The starting design is an antibody Fv lying along a helical surface of UXT-like protein from Spirurina.

Target: MNRSPDECEKYRRFVSERLEVDLADVMKRLNAIVEEIRDYEVLQLAISKIKAAGVKESLETQVNIGRDIFCEAVIAKSDRVIVKLCADIFAELTLDRAEVFIEQRIKLLNLRACLLEKEAHSIRARIHLVLSSLEQLTALH

Starting design: VH: QVQLVQSGAEVKKPGSSVKVSCKASGYTFTRLVINWVRQAPGQGLEWIGQIIAGSGNTNYNAKFQGRVTITVDKSTTTAYMELSSLRSEDTAVYFCAGGNEYYSEGGFDYWGQGTTVTVSS VL: DIQMTQSPSSLSASVGDRVTITCKASQDIRSKLAWYQQKPGKAPKFLIYYARRRAWGVPDRFSGSGSGTDFTLTISSLQPEDFATYFCQQNYDTPYTFGQGTKLEIK

Co-folded model of the target and the binder:
């Protein structure tokens, strides 16, 4: 096995400029998913409180349900809620259907978080392997 | 895996200063955020402050403002915490701990072994 | 400053028991909570990040839950190596603060 000083430096730069950068990006995406899950859980709690309160009359209020999700809620008869599905699409749902929708959404986000965690662990293992191999080679010098 | 190796135990007199070192390896140093945390005997953990190794920007717990200085030396990949005007209640184990700048918000995923500082007359 | 209150402060349990430790924040910290394990004379060991995610190499018997102000660490089946002190920590806003700790002792 042949390793020049220039080749060892290429592997060190690969770690610092590619692997560490990729790891940071993966962890940033994971943090964003964690925050999105939190926003949906706030909405879950809000719906639970509405159901527990038993409000029958129209209630007009603006509810901040998350960082990127903002809902102006008109609660006509307290059994329906308007939910943002994506940037330009909103749906009026019964409280029960909103709960099901939110639960499925959280489940999907958790799966994506799991995949990102696996990717992060893979990148960490690669960083460790490359750096450990370089230390062994330099120790033999 | 990131390793943090701290300097050895110190015995100091009241009114003096201590400077604890924390050498980092296993990751690009300028991407690390180094935190300092202490634990008095039989007590919990207390955050002292942090430094972003790349920029040198610091943030201190107000409790220690005026007595603590956290620095880095990029050429040796070492962080330092200096605590001045020592009192007996500063007797504690001092840890450096850290995370990557982008994901340290999840917690401190690596810790130094700790440095015991004893302040006695 | 955000206060972190753990309970209980100590507990005794047997190998194989299910143990639950709680942590309460004085304000909403979203999911920015970590759990650590500390054995005498050692540095804390990172267990849980973002309230619910296990750190690298942490056994499946450890799990975290909660968000907002109320958080829980659960050990589903205690092992001999789990007898230690456990700390929660908020990393939402500086100064970062820790709970006072929960000492888990063998019965």
């Amino acid at each position: 096995m042949n390793r020049s000083p220039d080749e060892c430096e290429k592997y060190r730069r690969f770690v610092s400029e590619r692997l560490e950068v990729d790891l940071a990006d993966v962890m940033k995406r994971l943090n964003a998913i964690v925050e999105e899950i939190r926003d949906y859980e706030v909405l879950q709690l809000a719906i639970s409180k509405i159901k527990a309160a038993g409000v029958k009359e129209s209630l007009e209020t603006q509810v901040n349900i998350g960082r990127d999700i903002f809902c102006e809620a008109v609660i006509a008869k307290s059994d329906r809620v308007i939910v943002k599905l994506c940037a330009d699409i909103f749906a009026e749902l019964t409280l029960d259907r909103a709960e099901v929708f939110i639960e499925q959404r959280i489940k999907l986000l958790n799966l994506r978080a799991c995949l990102l965690e696996k990717e992060a662990h893979s990148i960490r293992a690669r960083i460790h392997l490359v750096l450990s191999s370089l230390e062994q080679l330099t120790a033999l010098h | 895996q990131v390793q943090l190796v701290q300097s050895g135990a110190e015995v100091k007199k009241p009114g003096s200063s201590v400077k604890v070192s924390c050498k980092a390896s296993g990751y690009t140093f300028t991407r690390l955020v180094i935190n300092w945390v202490r634990q008095a005997p039989g007590q919990g953990l207390e955050w002292i402050g942090q430094i972003i190794a790349g920029s040198g920007n610091t943030n201190y717990n107000a409790k220690f403002q005026g007595r603590v200085t956290i620095t880095v030396d990029k050429s040796t990949t070492t962080a330092y915490m200096e605590l001045s005007s020592l009192r007996s209640e500063d007797t504690a184990v001092y840890f450096c701990a850290g995370g990557n700048e982008y994901y340290s918000e999840g917690g401190f995923d690596y810790w130094g072994q700790g440095t015991t500082v004893t302040v006695s007359s | 400053d955000i206060q972190m209150t753990q309970s209980p402060s100590s507990l005794s349990a047997s190998v194989g028991d299910r143990v639950t430790i709680t942590c309460k924040a004085s304000q909403d910290i979203r999911s920015k909570l970590a759990w650590y394990q500390q054995k005498p004379g050692k540095a804390p060991k990172f267990l849980i990040y973002y309230a619910r995610r296990r750190a690298w190499g942490v056994p499946d018997r450890f799990s975290g839950s909660g968000s907002g102000t109320d958080f829980t660490l659960t050990i589903s089946s205690l092992q001999p190596e789990d007898f230690a002190t456990y700390f929660c920590q908020q990393n939402y806003d500086t100064p970062y603060t820790f709970g006072q700790g929960t000492k888990l002792e063998i019965k």

Binder residues are marked HC (heavy chain) or LC (light chain) and numbered sequentially along each chain; unmarked residues belong to the target. All structures are modeled, and every outcome is a prediction computed from them rather than a measurement.

CDR-H1 gathers around Glu20, while CDR-H3 rests on Ala24 and Met27. CDR-L1 forms salt bridges with Glu35, Arg38 and Asp39. CDR-L2 covers Leu30 and Val34 and reaches Glu41, Glu117 and His121. Each mutant is built on, and compared with, the baseline: the best design so far.

What does LC D28Y do in CDR-L1?

Prediction: It greatly weakens binding. LC Asp28 forms a salt bridge with Arg38, which bulky, neutral tyrosine cannot reproduce. The mutant has no reliable pose, however, so the lost charge cannot be singled out as the cause.

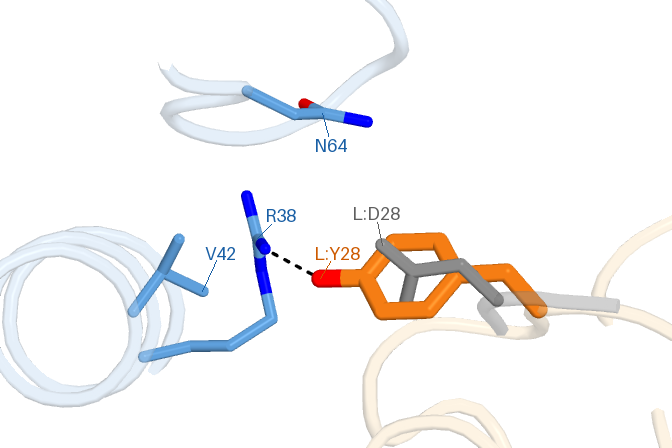
LC D28Y near Arg38, Val42 and Asn64, with the old side chain gray, the new one orange and target residues blue. Each close-up shows one of several predicted models, with close polar atoms joined by dashes; the discussion ignores those that don't recur across predictions.

How does LC R30Q fare in the same loop?

Prediction: Binding is far weaker. LC Arg30 lies against Glu35 and Arg38 and pairs with Glu35 and Asp39. The mutant's placement is uncertain, but shorter, uncharged glutamine plausibly suits this acidic pair poorly.

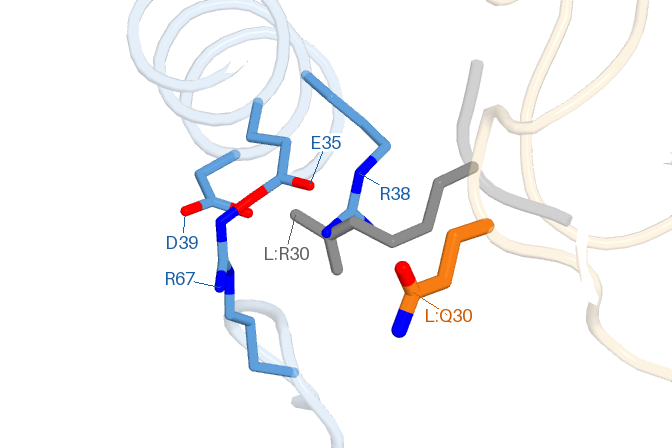
LC R30Q with Glu35, Arg38, Asp39 and Arg67.

What follows from HC E105Y in CDR-H3?

Prediction: It strengthens binding. HC Glu105 has no lasting target contact, whereas tyrosine packs against Asn31, probably adding useful buried surface. Elsewhere, HC Tyr27 gains Leu23 and Ile127, and LC Arg53 trades packing on Glu117 for Val34. This mutant becomes the baseline.

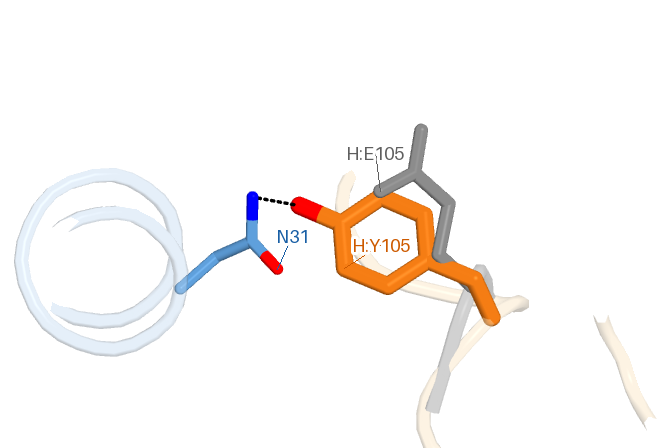
HC E105Y beside Asn31.

What happens with HC Y27Q and LC Y49F/R53F together?

Prediction: Binding strengthens greatly. Framework residue LC Phe49 gives up the tyrosine's hydrogen bond to Glu117 and lies on Met27 and Leu30. In CDR-L2, LC Phe53 replaces the arginine's polar links to Asn110 and Glu117 with packing across Leu30, Val34, Ala113 and Glu117. HC Gln27 touches Leu131 instead of Glu20, Leu23 and Ile127. The pose shifts, and HC Asn100 gains a hydrogen bond to Glu20 as HC Thr28 loses one. Better cover of a hydrophobic patch is a likely explanation, though no mutation is isolated. All three enter the baseline.

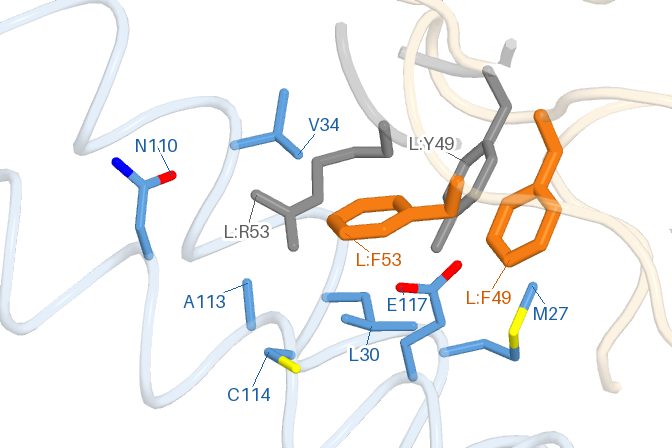
LC Y49F/R53F among Met27, Leu30, Val34, Asn110, Ala113 and Glu117.

What about HC R31E/Y110F with LC A55D?

Prediction: The combination weakens binding. HC Arg31 hydrogen-bonds to the Ser16 backbone and pairs with Glu20; glutamate instead puts like charges together, a plausible penalty. HC Phe110 loses the tyrosine's hydrogen bond to Arg124. LC Asp55 gains a salt bridge there, but the set is not kept.

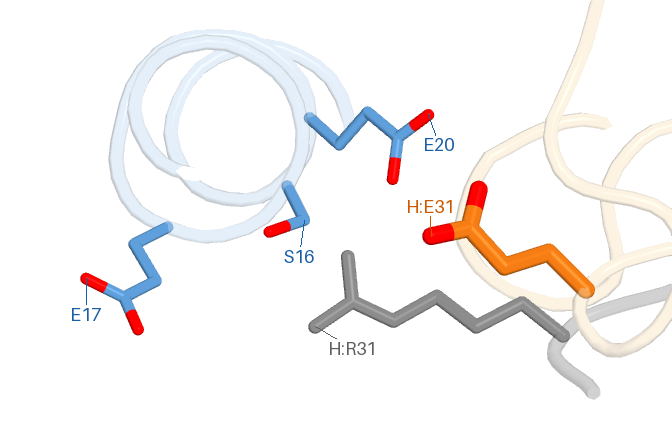
HC R31E near Ser16, Glu17 and Glu20.

What is the effect of HC Y110G alone?

Prediction: Binding is essentially unchanged. Glycine loses the hydrogen bond to Arg124 and offers no replacement, suggesting that this CDR-H3 contact is dispensable. The baseline stays.

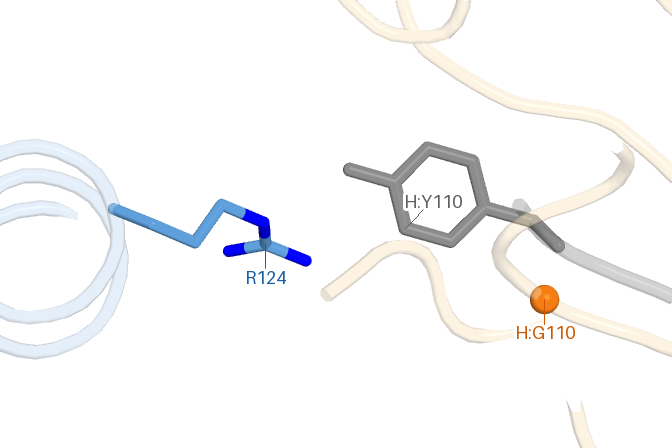
HC Y110G beside Arg124.

How does CDR-H1 respond to HC G26Y?

Prediction: Binding holds about level. Tyrosine reaches Leu131 where glycine has no steady contact, yet the added packing brings no evident benefit and is not kept.

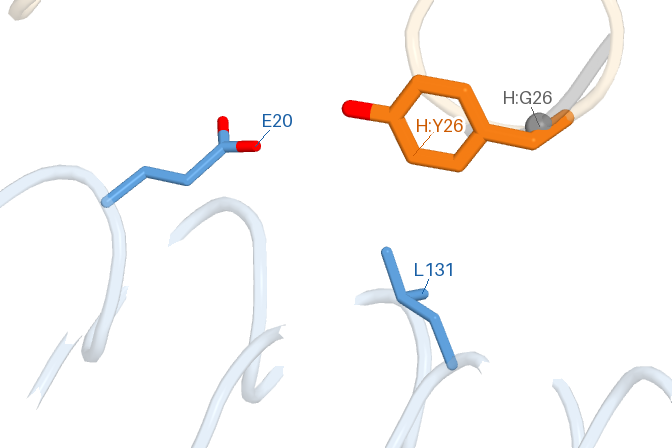
HC G26Y with Glu20 and Leu131.

What does the reversion HC Q27Y do?

Prediction: It leaves binding much the same. Both side chains rest on Leu131, and the baseline keeps glutamine. This suggests that the earlier triple mutant owes its gain mainly to the LC phenylalanines.

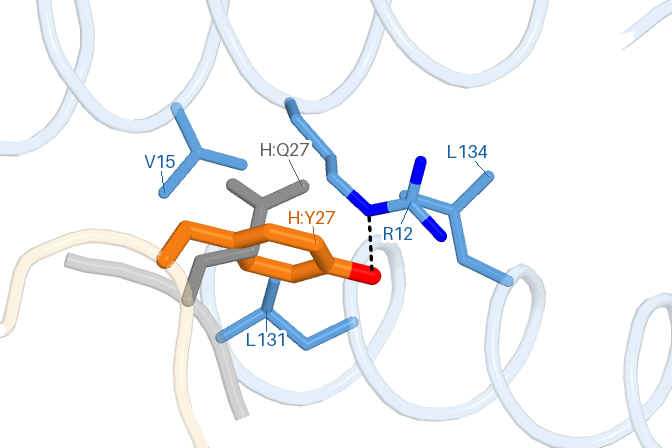
HC Q27Y with Arg12, Val15, Leu131 and Leu134.

What comes of HC R31N/D109A?

Prediction: Binding weakens sharply. Neutral side chains cannot preserve the salt bridges from HC Arg31 to Glu20 and from HC Asp109 to Arg124. No dependable pose emerges, and the two effects cannot be separated.

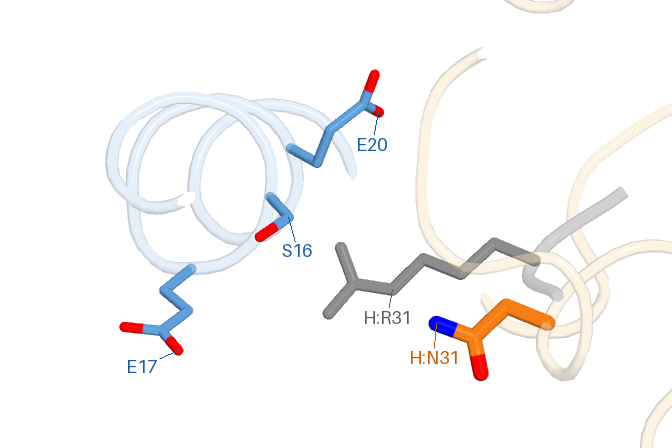
HC R31N with Ser16, Glu17 and Glu20.

How do HC G99Q/Y103L and LC F49Y act together?

Prediction: They weaken binding greatly. HC Leu103 keeps Glu20 and Leu23 but loses the tyrosine's contact with Arg124, and LC Tyr49 keeps Met27 but loses Leu30. HC Gln99, like glycine, stays off the target. The links from HC Asn100 to Glu20 and HC Asp109 to Arg124 also disappear, so the cost may be spread across the interface.

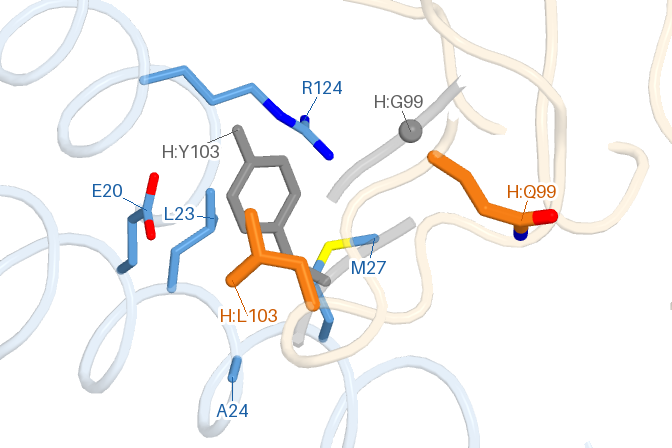
HC G99Q/Y103L with Glu20, Leu23, Ala24, Met27 and Arg124.

What results from HC Q27Y/R31K plus LC K32T?

Prediction: Binding is much weaker, and the model finds no convincing placement. HC Q27Y is tolerated alone, which points toward the other mutations. Lysine keeps the charge of HC Arg31 but not its broad hydrogen-bonding group, while threonine may be too short to reach Asn31 as LC Lys32 does.

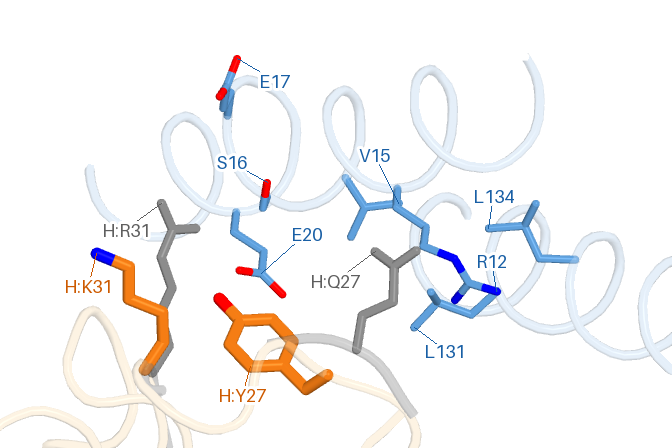
HC Q27Y/R31K laid onto the baseline's pose, with Ser16, Glu17, Glu20 and Leu131.

What does LC D28P do?

Prediction: Binding barely changes, and the baseline stands. Proline drops the Arg38 salt bridge without making another contact. That bridge therefore appears optional here, and the result for LC D28Y may reflect tyrosine's bulk or the earlier baseline.

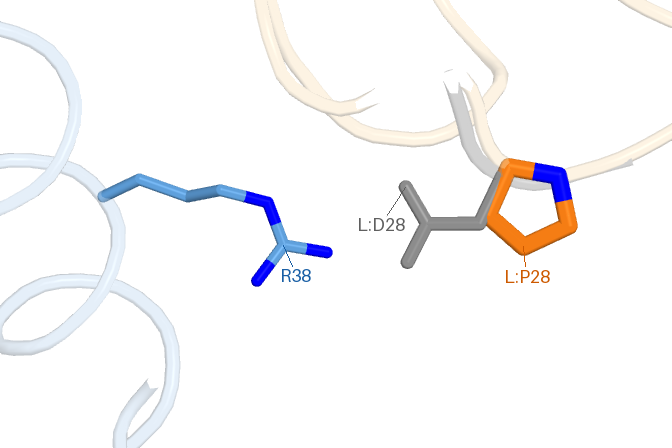
LC D28P beside Arg38.

And HC D109Y in CDR-H3?

Prediction: Binding remains comparable. Tyrosine gives up the Arg124 salt bridge and only grazes Met27 and Arg124. Meanwhile, HC Tyr105 gains hydrogen bonds to the backbone of Ala24 and Lys28, perhaps compensating. The baseline keeps aspartate.

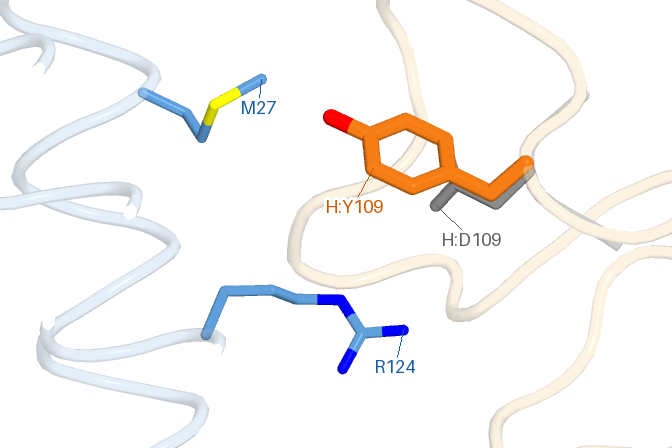
HC D109Y with Met27 and Arg124.

How does HC N100Q fare alongside LC Y50L/F53I?

Prediction: This mutant weakens binding. HC Gln100 loses the hydrogen bond to Glu20, LC Leu50 exchanges Leu30 for Val34, and LC Ile53 no longer reaches Ala113. Smaller aliphatic side chains may cover the patch less well than rings, despite new salt bridges from LC Arg30 to Glu35 and LC Arg52 to Glu41.

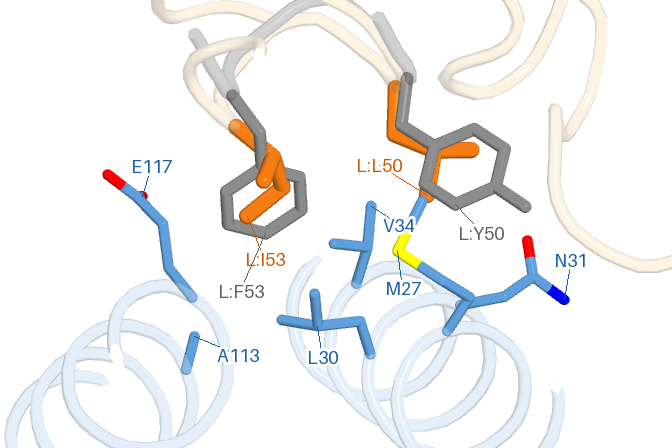
LC Y50L/F53I among Leu30, Asn31, Val34, Ala113 and Glu117.

What follows from LC R30Y/F49N?

Prediction: Binding weakens. LC Tyr30 merely brushes Glu35 and Arg38, where arginine packs on Glu35, and small, polar LC Asn49 lets go of Met27 and Leu30. LC Tyr50 also loses Leu30, and LC Phe53 loses Ala113 and Glu117, suggesting that the aromatic residues support one another.

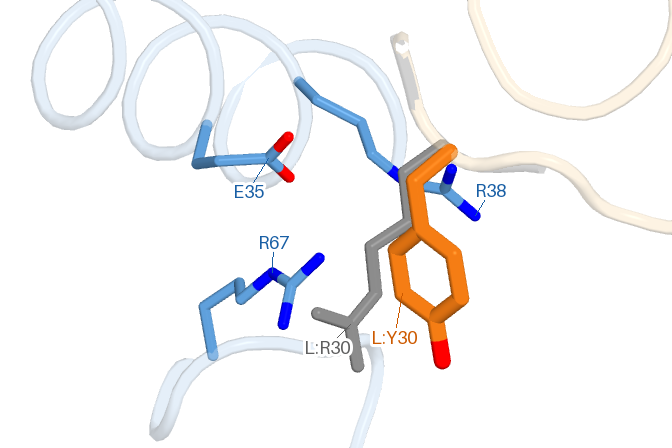
LC R30Y with Glu35, Arg38 and Arg67.

What about HC Y103S/Y110R with LC F49M?

Prediction: The set weakens binding severely. HC Ser103 touches Met27 in place of Glu20, Leu23 and Arg124, HC Arg110 leaves Arg124, and LC Met49 loses Leu30. HC Arg31 and HC Asn100 also release Glu20. Since HC Tyr110 seems dispensable, the other lost rings are likelier causes, although the added positive charge could contribute.

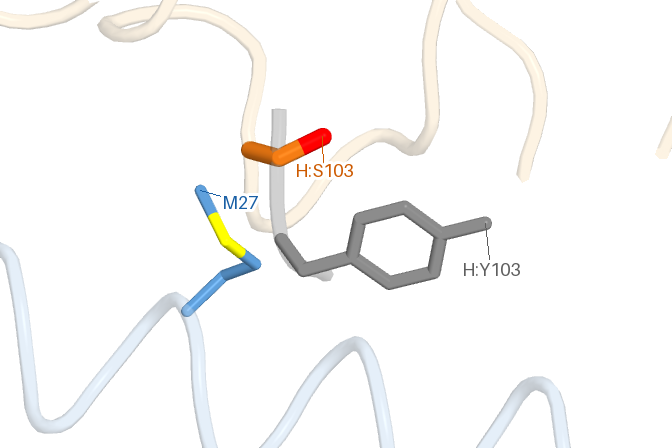
HC Y103S beside Met27, with the old binder laid onto the new pose.

What is the effect of LC D28E/Y50F?

Prediction: The pair strengthens binding. LC Glu28 preserves the Arg38 salt bridge, while LC Phe50 keeps Leu30 and Asn31 and adds Val34. HC Tyr103 gains Met27, HC Tyr105 gains Asn31, and LC Arg30 hydrogen-bonds to the Glu35 backbone, though HC Tyr102 leaves Val21 and LC Arg52 leaves Val34. A less polar ring may suit the patch, but neither mutation is tested alone. Both are kept.

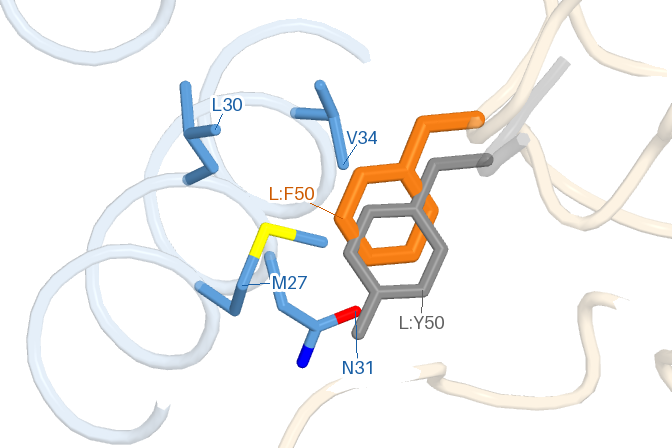
LC Y50F among Met27, Leu30, Asn31 and Val34.

This mutant is the best overall. It carries HC Y27Q/E105Y and LC D28E/Y49F/Y50F/R53F, has a confidently modeled interface, and is predicted to bind far more strongly than the starting design.

Final design: VH: QVQLVQSGAEVKKPGSSVKVSCKASGQTFTRLVINWVRQAPGQGLEWIGQIIAGSGNTNYNAKFQGRVTITVDKSTTTAYMELSSLRSEDTAVYFCAGGNEYYSYGGFDYWGQGTTVTVSS VL: DIQMTQSPSSLSASVGDRVTITCKASQEIRSKLAWYQQKPGKAPKFLIFFARFRAWGVPDRFSGSGSGTDFTLTISSLQPEDFATYFCQQNYDTPYTFGQGTKLEIK

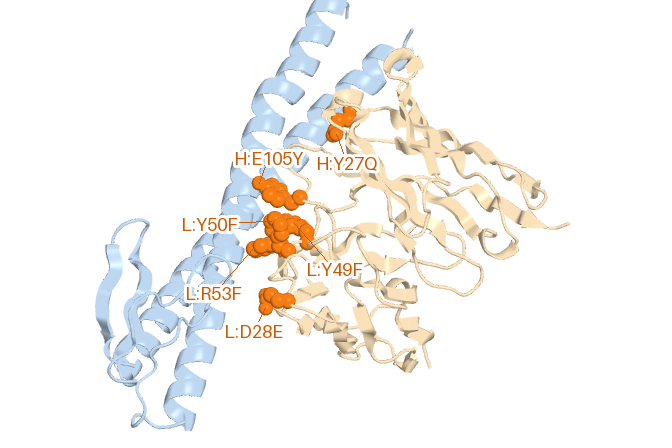
The final complex, with the target pale blue, the binder pale orange and side chains that differ from the start as orange spheres.

For this target, the predictions favor aromatic cover of Met27, Leu30, Val34 and Ala113, supplied by phenylalanines at LC 49, 50 and 53. Beside these, they favor tyrosine at HC 105 against Asn31 and at HC 103 across Glu20, Leu23, Met27 and Arg124. On either flank they favor arginine, at HC 31 for Glu20 and LC 30 for Glu35 and Asp39, with HC Asn100 and LC Lys32 as polar support. Much of this evidence comes from combined mutations.

HC 26, 27, 109 and 110 tolerate the single changes tried, and LC 28 accepts an acid or proline. The predictions argue against tyrosine at LC 28, an acid facing Glu20, replacing either flanking arginine, and shrinking the central aromatic side chains.